# Substitutions in a nanobody against an McjB domain protein

The target was the microcin J25-processing protein McjB C-terminal domain-containing protein from Actinomycetes.

Target sequence: MTGIRARLAVGVARVLITLPPRRLARAVAFLHRGARPASAELTQRARDTVCATSARCTGQGCLPRSVAVVVYCRLHGRAPDWCTGFALDPFTAHAWVEVDGAPVGEPPKVAEYIISQAVRLRSPAAA

Starting nanobody, numbered sequentially along its chain: EVQLVESGGGLVQPGGSLRLSCAASGFTFEDYYMGWFRQAPGQEREFVAWIIVETGSTYYSDSAKGRFTISRDNAKNTVYLQMNSLKPEDTGVYFCAKLDNFQYDARLIASWGQGTQVTVSS

Folding the sequences together gives this model.
């Protein structure tokens, strides 16, 4: 069961990352609709699981990893925030996920990056 | 076919100004982020300024802040870099970049123009 969800998440991420940056952000925002916030624990497990499932999500594969984590959490009715950004010296681009404003599974320096895109979970639909 | 055509470079005295233009074609301009990078001889390309074309939000390197302004005209598919208070260390080839998403690599994937030379000299 976990392996099937992880393979699905990785597969969906491979398709989504072919989109232009703005359209990718909109697709992630669509995935957020109806989701509850993910816990740091679920998000870390998602990250570990997608990396174990696909070499594309390891090491330098930050974009497919970050999107696969969102999809995996969404299959559990949850979602983390999704971010892309960069450092300037040297210029380095990165993609990651956040819970409660904190990057999950990232080196501390990522908290200092300039955010270029942020898709943050909104309040659930009001009754 | 993606095309990025830079113009506006030249020779200018210290303290002078230049305005660079980048005419873009071959893609949906508003879907992408655009930036300016520069390369001095013997150096790697370095980031100067970046703009989110859709929203107009801008970001600058420390060396560019307060002196350079990136802007865009969505009707003309053009990005600009207004450079004021130019210094000799600003000398280099200035490249326009269309910034794609990353693929399997954390490095930013970009399409580049041919560059325009900026020389700041007495």
């Amino acid at each position: 069961m976990t392996g099937i969800r992880a393979r699905l998440a990785v597969g969906v991420a491979r398709v989504l990352i072919t989109l232009p940056p703005r359209r990718l952000a909109r697709a992630v925002a669509f995935l957020h609709r109806g989701a509850r916030p993910a816990s740091a624990e679920l998000t870390q497990r998602a990250r570990d699981t997608v990396c174990a499932t696909s070499a594309r999500c390891t090491g330098q594969g930050c974009l497919p990893r970050s999107v696969a984590v969102v999809v995996y959490c969404r299959l559990h009715g949850r979602a983390p925030d999704w971010c892309t950004g960069f450092a300037l010296d040297p210029f380095t681009a990165h993609a990651w996920v956040e819970v409660d404003g904190a990057p999950v599974g990232e080196p501390p320096k990522v908290a200092e990056y300039i955010i270029s895109q942020a898709v943050r979970l909104r309040s659930p639909a009001a009754a | 076919e993606v095309q990025l055509v830079e113009s506006g470079g030249g020779l200018v005295q210290p303290g002078g100004s230049l305005r660079l233009s980048c005419a873009a074609s071959g893609f949906t301009f508003e879907d992408y982020y655009m930036g300016w990078f520069r390369q001095a001889p013997g150096q790697e390309r370095e980031f100067v300024a970046w703009i989110i074309v859709e929203t107009g939000s801008t970001y600058y390197s420390d060396s560019a802040k307060g002196r350079f302004t990136i802007s865009r005209d969505n009707a003309k598919n053009t990005v600009y870099l207004q450079m004021n208070s130019l210094k000799p260390e600003d000398t280099g080839v200035y490249f326009c970049a269309k910034l794609d998403n990353f693929q399997y690599d954390a490095r930013l994937i970009a399409s580049w123009g041919q560059g325009t030379q900026v020389t700041v000299s007495s």

All structures and effects on binding here are a prediction model's presumably reasonable guesses, not measurements.

## Step 1: Ala106→Ser

Introducing Ala106→Ser into the binder left its predicted affinity about unchanged. In CDR3, Ala106 had no stable partner, whereas serine hydrogen-bonded to the backbone of target Ala93. Binder Asp31, however, lost its salt bridge to target Arg22, perhaps offsetting the gain. The starting design remained the running best.

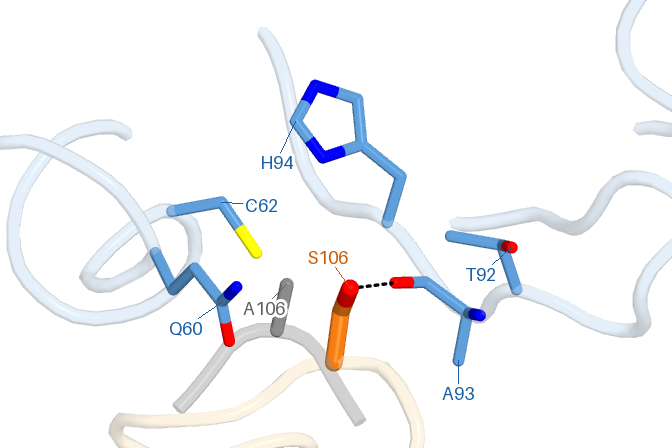
Ala106→Ser near target Thr92, Ala93 and His94, with the old side chain gray, the new one orange and target residues blue. Only one of the repeated predictions is pictured each time, with dashes for its possible hydrogen bonds; only those that persist from model to model count as bonds in the text.

## Step 2: Glu54→Ile, Tyr59→Asn, Phe102→Met, Tyr104→Thr

Together, Glu54→Ile, Tyr59→Asn, Phe102→Met and Tyr104→Thr sharply lowered predicted affinity. In CDR2, Glu54 had formed a salt bridge with target Arg22, and Tyr59 had rested against target Phe86 and Ile114. Small, polar asparagine might cover that hydrophobic pair poorly, but the variant could not be placed reliably, so the cause stayed uncertain.

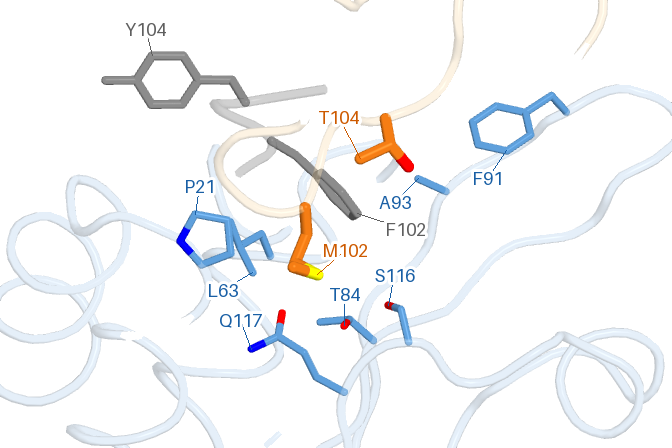
Phe102→Met and Tyr104→Thr, overlaid on the earlier pose, near target Leu63, Thr84 and Ala93.

## Step 3: Tyr32→Arg, Trp50→Gln, Glu54→Asn, Tyr59→Met

Per the model, Tyr32→Arg, Trp50→Gln, Glu54→Asn and Tyr59→Met probably lowered affinity greatly. Tyr32 in CDR1 had lain against target Pro20 and Pro21, and Trp50 in CDR2 against target Phe86, Phe91 and Ser116. No dependable pose emerged, possibly because the binder had given up aromatic rings suited to these largely nonpolar surfaces.

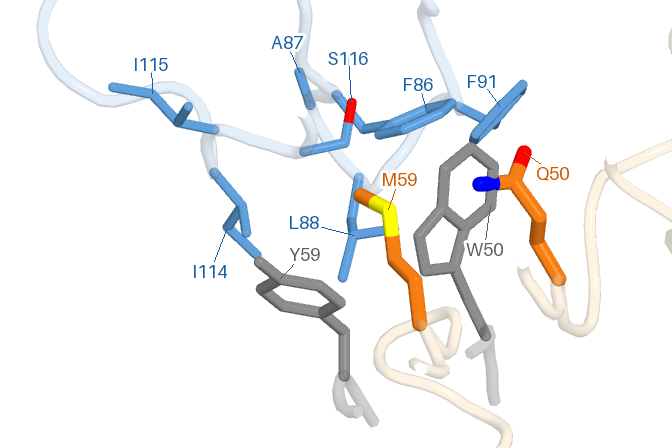
Tyr59→Met and Trp50→Gln near target Phe86, Phe91 and Ile114.

## Step 4: Tyr33→Lys, Asp105→Gln

Consider Tyr33→Lys with Asp105→Gln, which tended to leave predicted binding alone. In CDR1, lysine traded the tyrosine's contacts with target Pro21 and Gln117 for a hydrogen bond to target Ser116. In CDR3, Asp105 had only grazed target Gln60, while glutamine made backbone hydrogen bonds to target Gln60 and Ala93. Gains and losses may have balanced, and neither substitution was kept.

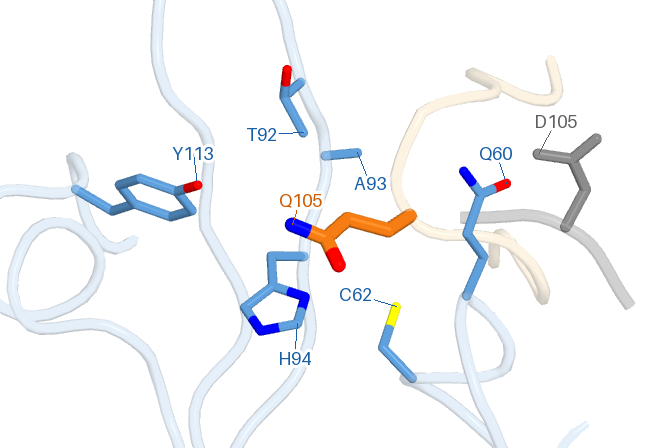
Asp105→Gln, with the old binder overlaid on the new pose, near target Gln60, Thr92, Ala93 and His94.

## Step 5: Glu54→Ser, Tyr104→Gly

Predicted binding by the Glu54→Ser, Tyr104→Gly variant surpassed that of the running best. Binder Ser54 still lay against target Arg22, without the salt bridge, and Gly104 in CDR3 touched the target only lightly, as tyrosine had. These contacts did not explain the gain, though glycine may have let the loop settle more easily. Both substitutions were carried forward.

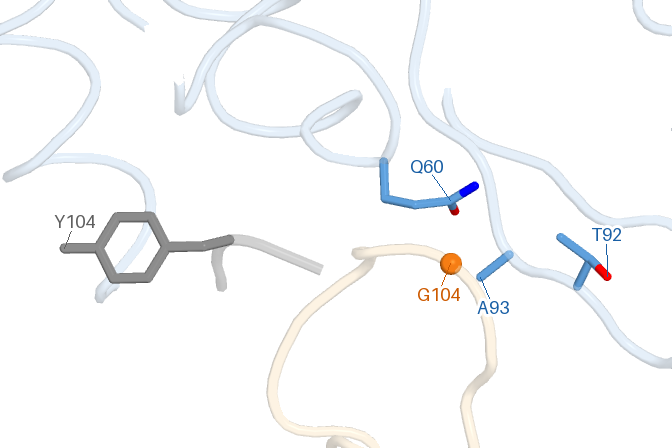
Tyr104→Gly, with the old binder overlaid on the new pose, near target Gln60, Thr92 and Ala93.

## Step 6: Asp100→Lys, Phe102→Asp, Gln103→Phe, Gly104→Ser

Following Asp100→Lys, Phe102→Asp, Gln103→Phe and Gly104→Ser, predicted affinity decreased relative to the running best. Binder Phe102 had packed against target Thr84 and Ala93, whereas aspartate merely brushed target Leu63. Binder Phe103 kept the glutamine's contact with Leu63 and also reached Ala93, while positions 100 and 104 made little contact. A charge at 102 may have been costly to bury, although it was not tested alone.

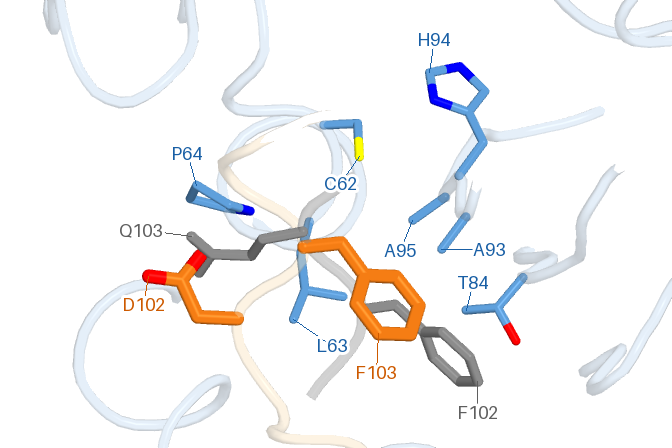
Gln103→Phe and Phe102→Asp near target Leu63, Thr84 and Ala93.

## Step 7: Tyr33→Pro, Phe102→Leu

Introducing Tyr33→Pro and Phe102→Leu decreased the binder's predicted affinity. Binder Pro33 still met target Pro21, but its side chain could not hydrogen-bond to target Gln117. The smaller Leu102 retained target Ala93 and lost target Thr84. Either loss could have contributed.

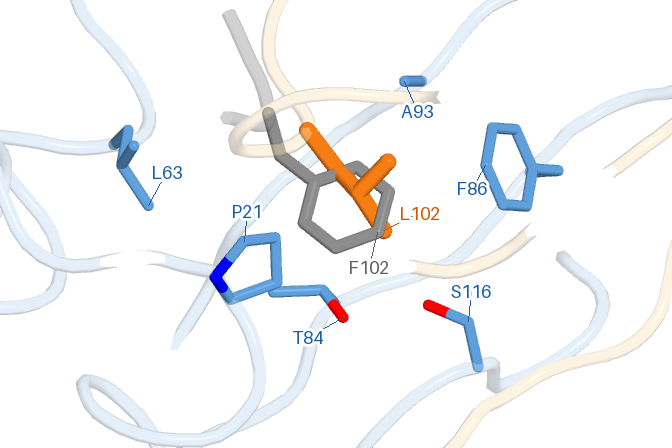
Phe102→Leu near target Pro21, Thr84 and Ala93.

## Step 8: Asp31→Tyr, Ser54→Tyr, Leu99→Arg, Asp105→Tyr

The effect of Asp31→Tyr, Ser54→Tyr, Leu99→Arg and Asp105→Tyr was a steep fall in computed affinity. Asp31 in CDR1 had formed a salt bridge with target Arg23 and a backbone hydrogen bond with target Arg22. Removing acids and adding an arginine plausibly suited this basic patch poorly, but there was no trustworthy pose to confirm it.

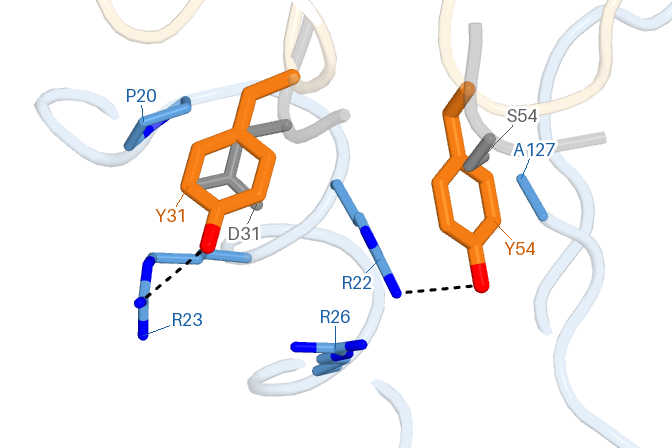
Asp31→Tyr and Ser54→Tyr near target Pro20, Arg22 and Arg23.

## Step 9: Glu30→Asp, Tyr32→Arg, Tyr59→Asp, Leu99→Asn

According to the model, Glu30→Asp, Tyr32→Arg, Tyr59→Asp and Leu99→Asn probably weakened binding severely. Binder Glu30 and Leu99 had made only glancing contacts, but the tyrosines had covered target Pro20, Pro21, Phe86 and Ile114. Charged replacements presumably matched those nonpolar residues badly, though the variant's position was unresolved.

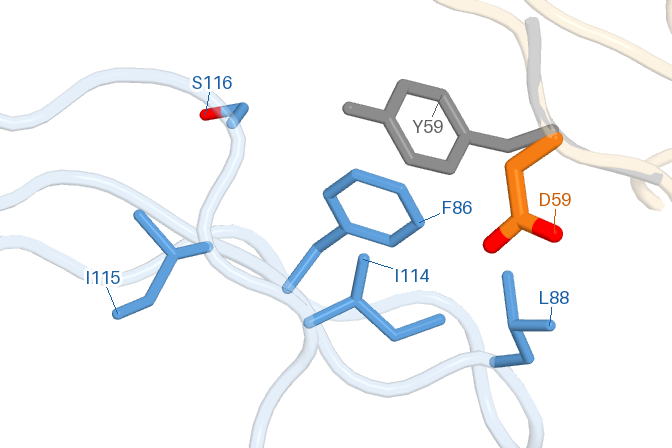
Tyr59→Asp, overlaid on the earlier pose, near target Phe86 and Ile114.

## Step 10: Tyr33→Lys, Tyr59→Gly, Asn101→Leu, Gly104→Trp

Consider Tyr33→Lys, Tyr59→Gly, Asn101→Leu and Gly104→Trp, which together made predicted binding much worse. Glycine removed the ring that had covered target Phe86 and Ile114, and tryptophan added bulk where CDR3 had skimmed target Gln60, Cys62 and Ala93. No reliable complex was obtained. Because binder Lys33 had been tolerated in step 4, the other changes seemed likelier causes.

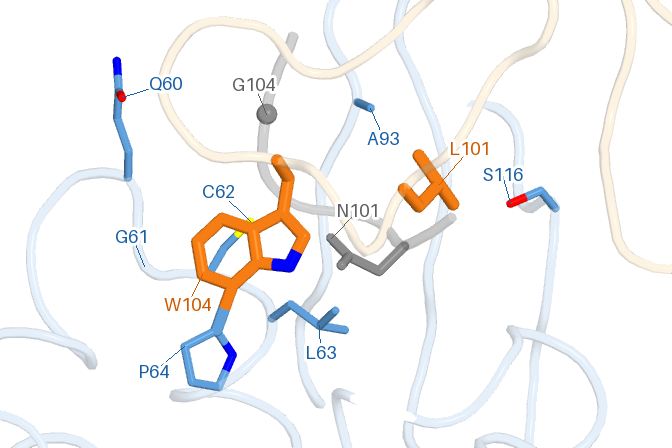
Asn101→Leu and Gly104→Trp near target Gln60, Cys62, Leu63 and Ala93.

## Step 11: Tyr32→Val, Trp50→Tyr, Asn101→Ile, Gly104→Trp

Modelled binding by the Tyr32→Val, Trp50→Tyr, Asn101→Ile, Gly104→Trp variant trailed far behind that of the running best. Binder Tyr32 had met target Pro20 and Pro21, Trp50 had met target Phe91, and Asn101 target Leu63. Shrinking the aromatic residues while enlarging position 104 may have spoiled the fit, but the new contacts could not be established.

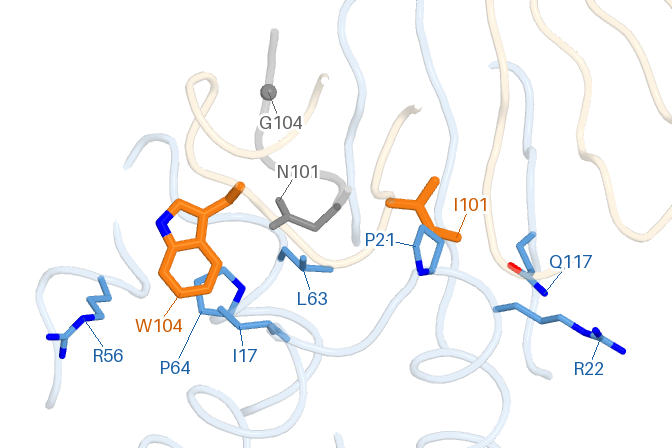
Gly104→Trp and Asn101→Ile, overlaid on the earlier pose, near target Ile17, Pro21 and Leu63.

## Step 12: Tyr32→Thr, Asp100→Ala

After Tyr32→Thr and Asp100→Ala, expected affinity fell below that of the running best. Binder Thr32 only brushed target Pro21, where tyrosine had covered both Pro20 and Pro21, and Ala100 lost the aspartate's faint contacts. Binder Asp31 also lost its backbone hydrogen bond to target Arg22, suggesting that the neighbouring ring had helped to position CDR1.

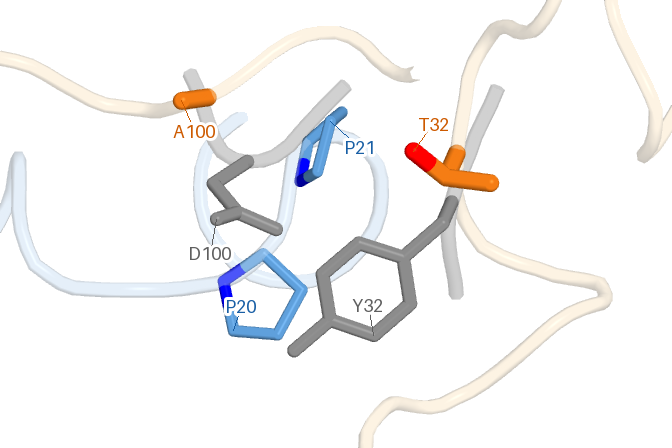
Tyr32→Thr and Asp100→Ala near target Pro20 and Pro21.

## Step 13: Trp50→Phe, Ile52→Gln, Asn101→Phe, Gln103→Ile

Introducing Trp50→Phe, Ile52→Gln, Asn101→Phe and Gln103→Ile greatly decreased predicted affinity. In CDR2, Trp50 and Ile52 had rested on target Phe91 and Ser116, respectively, and both CDR3 amides had lain against target Leu63. Hydrophobic replacements might seem apt beside a leucine, but they differ in shape and lack side-chain hydrogen bonds. Without a credible pose, no single change could be blamed.

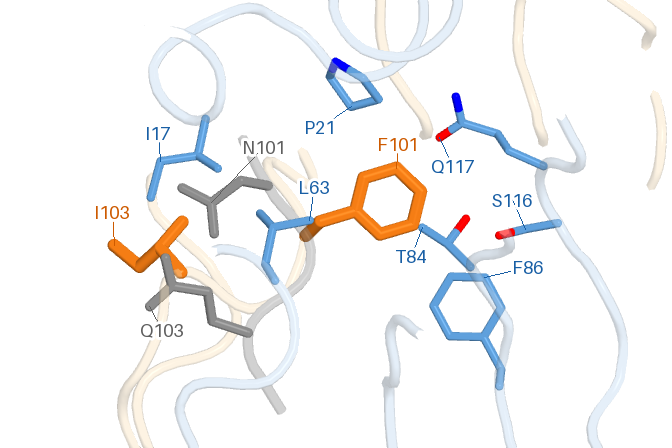
Asn101→Phe and Gln103→Ile near target Pro21, Leu63 and Thr84.

## Step 14: Phe102→His, Gln103→Asn, Ala106→Ile, Leu108→Glu

In combination, Phe102→His, Gln103→Asn, Ala106→Ile and Leu108→Glu raised this binder's predicted affinity. Binder His102 kept the phenylalanine's contacts with target Thr84 and Ala93 and added target Pro21, Gly85 and Ser116. It also hydrogen-bonded to Ser116 and, backbone to backbone, to target His94. Binder Asn103 stayed against target Leu63 and gained hydrogen bonds to the backbone of target Gln60, Cys62 and Leu63.

Binder Ile106 met target Phe91, as alanine had by then, and position 108 had no lasting contact before or after. The compact polar residues at 102 and 103 were therefore the likeliest contributors, although this step did not separate them. All four substitutions were carried forward.

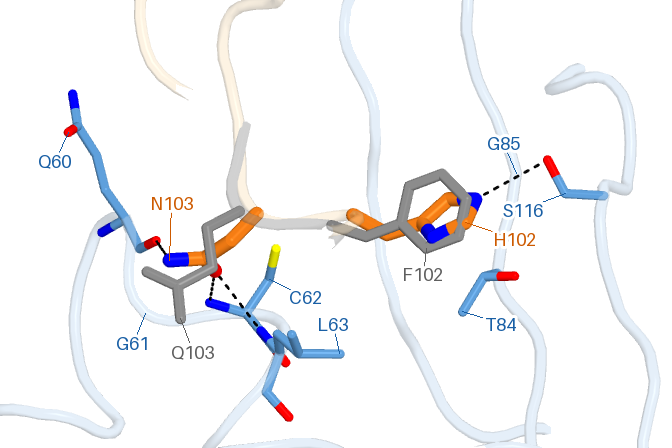
Phe102→His and Gln103→Asn near target Gln60, Cys62, Leu63, Thr84 and Ser116.

## Step 15: His102→Tyr, Gly104→Met

Per the model, His102→Tyr with Gly104→Met probably lowered affinity by a large margin. The histidine's network gave way to tyrosine packing against target Leu63 alone. Binder Met104 touched target Cys62 but lacked the backbone hydrogen bond that glycine had made with target Ala93. Binder Asn103 also lost its bond to Cys62, suggesting that the added bulk displaced the loop.

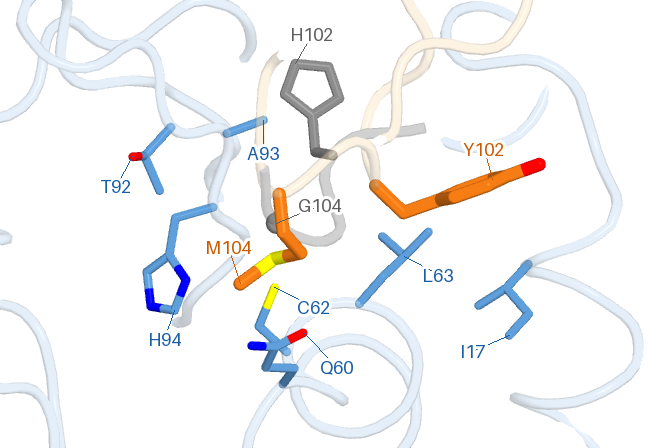
His102→Tyr and Gly104→Met near target Cys62, Leu63 and Ala93.

## Step 16: His102→Tyr

Consider His102→Tyr alone, which tended to worsen predicted binding. Tyrosine lay against target Thr84, Ala93 and His94 but lost the hydrogen bonds to target His94 and Ser116, perhaps because it was too long for the site. The decline was smaller than in step 15, implying that methionine at binder position 104 had carried an additional cost.

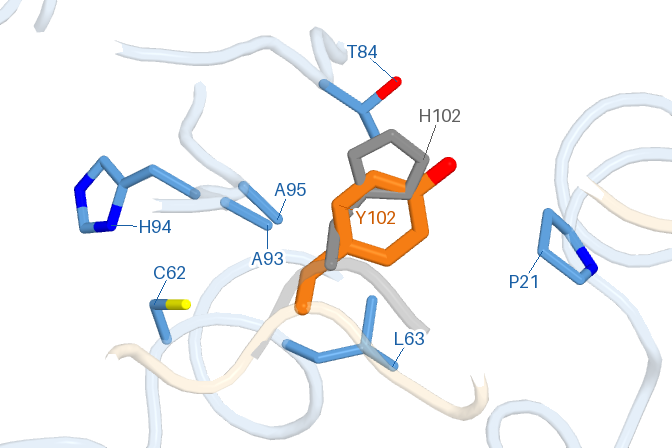
His102→Tyr near target Thr84, Ala93 and His94.

## Step 17: Tyr33→Asp

Predicted binding by the Tyr33→Asp variant surpassed that of the running best. Aspartate exchanged the ring's contacts with target Pro21, Ser116 and Gln117 for a hydrogen bond to Ser116. Binder Ile52 now reached target Phe86, and binder Ser54 bonded to the Ser116 backbone, although binder Glu30 lost a salt bridge to target Arg22. Lysine had also bonded to Ser116 in step 4 without a net gain, so the benefit may have come from a shorter side chain letting CDR2 approach. The substitution was kept.

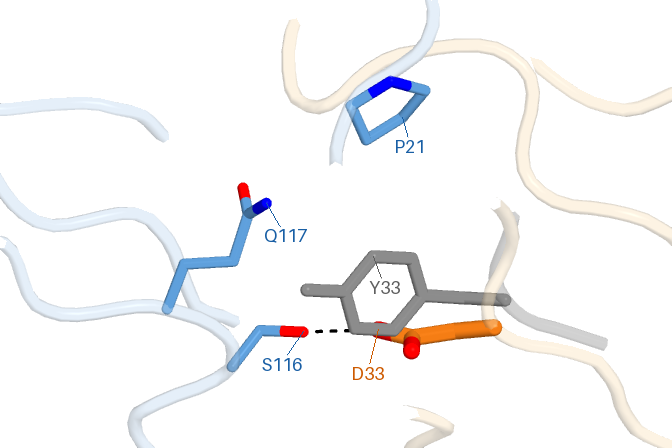
Tyr33→Asp near target Pro21, Ser116 and Gln117.

## Tyr33→Asp, Glu54→Ser, Phe102→His, Gln103→Asn, Tyr104→Gly, Ala106→Ile and Leu108→Glu together

The best design overall combined steps 5, 14 and 17, and was predicted to bind far better than the starting nanobody, through a confidently modelled interface.

Final sequence: EVQLVESGGGLVQPGGSLRLSCAASGFTFEDYDMGWFRQAPGQEREFVAWIIVSTGSTYYSDSAKGRFTISRDNAKNTVYLQMNSLKPEDTGVYFCAKLDNHNGDIREIASWGQGTQVTVSS

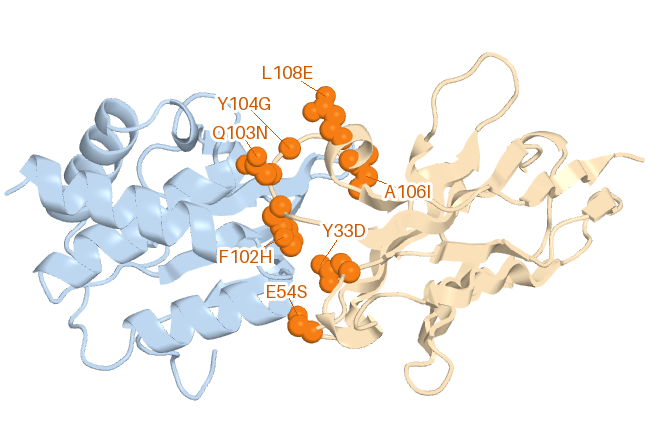
The whole final complex, with the target pale blue, the binder pale orange and side chains that differ from the start as orange spheres.

In CDR3, the predictions favoured compact residues able to hydrogen-bond to the target's backbone: histidine at 102 beside target His94, Ala95 and Ser116, asparagine at 103 beside target Gln60 to Leu63, and glycine at 104 against target Ala93. They also favoured short polar side chains at binder positions 33 and 54, facing target Ser116. Only His102 and Asp33 were supported by single substitutions.

Around these, the favoured designs kept an acid at binder position 31 for target Arg23, Tyr32 over target Pro20 and Pro21, and a hydrophobic surface of Phe37, Phe47, Trp50, Ile52, Tyr59 and Ile106 against target Phe86, Leu88, Phe91 and Ile114. The predictions argued against tyrosine at 102 and, on the evidence of combined substitutions only, against bulk at 104 or replacing the binder's aromatic residues at 32, 50 and 59.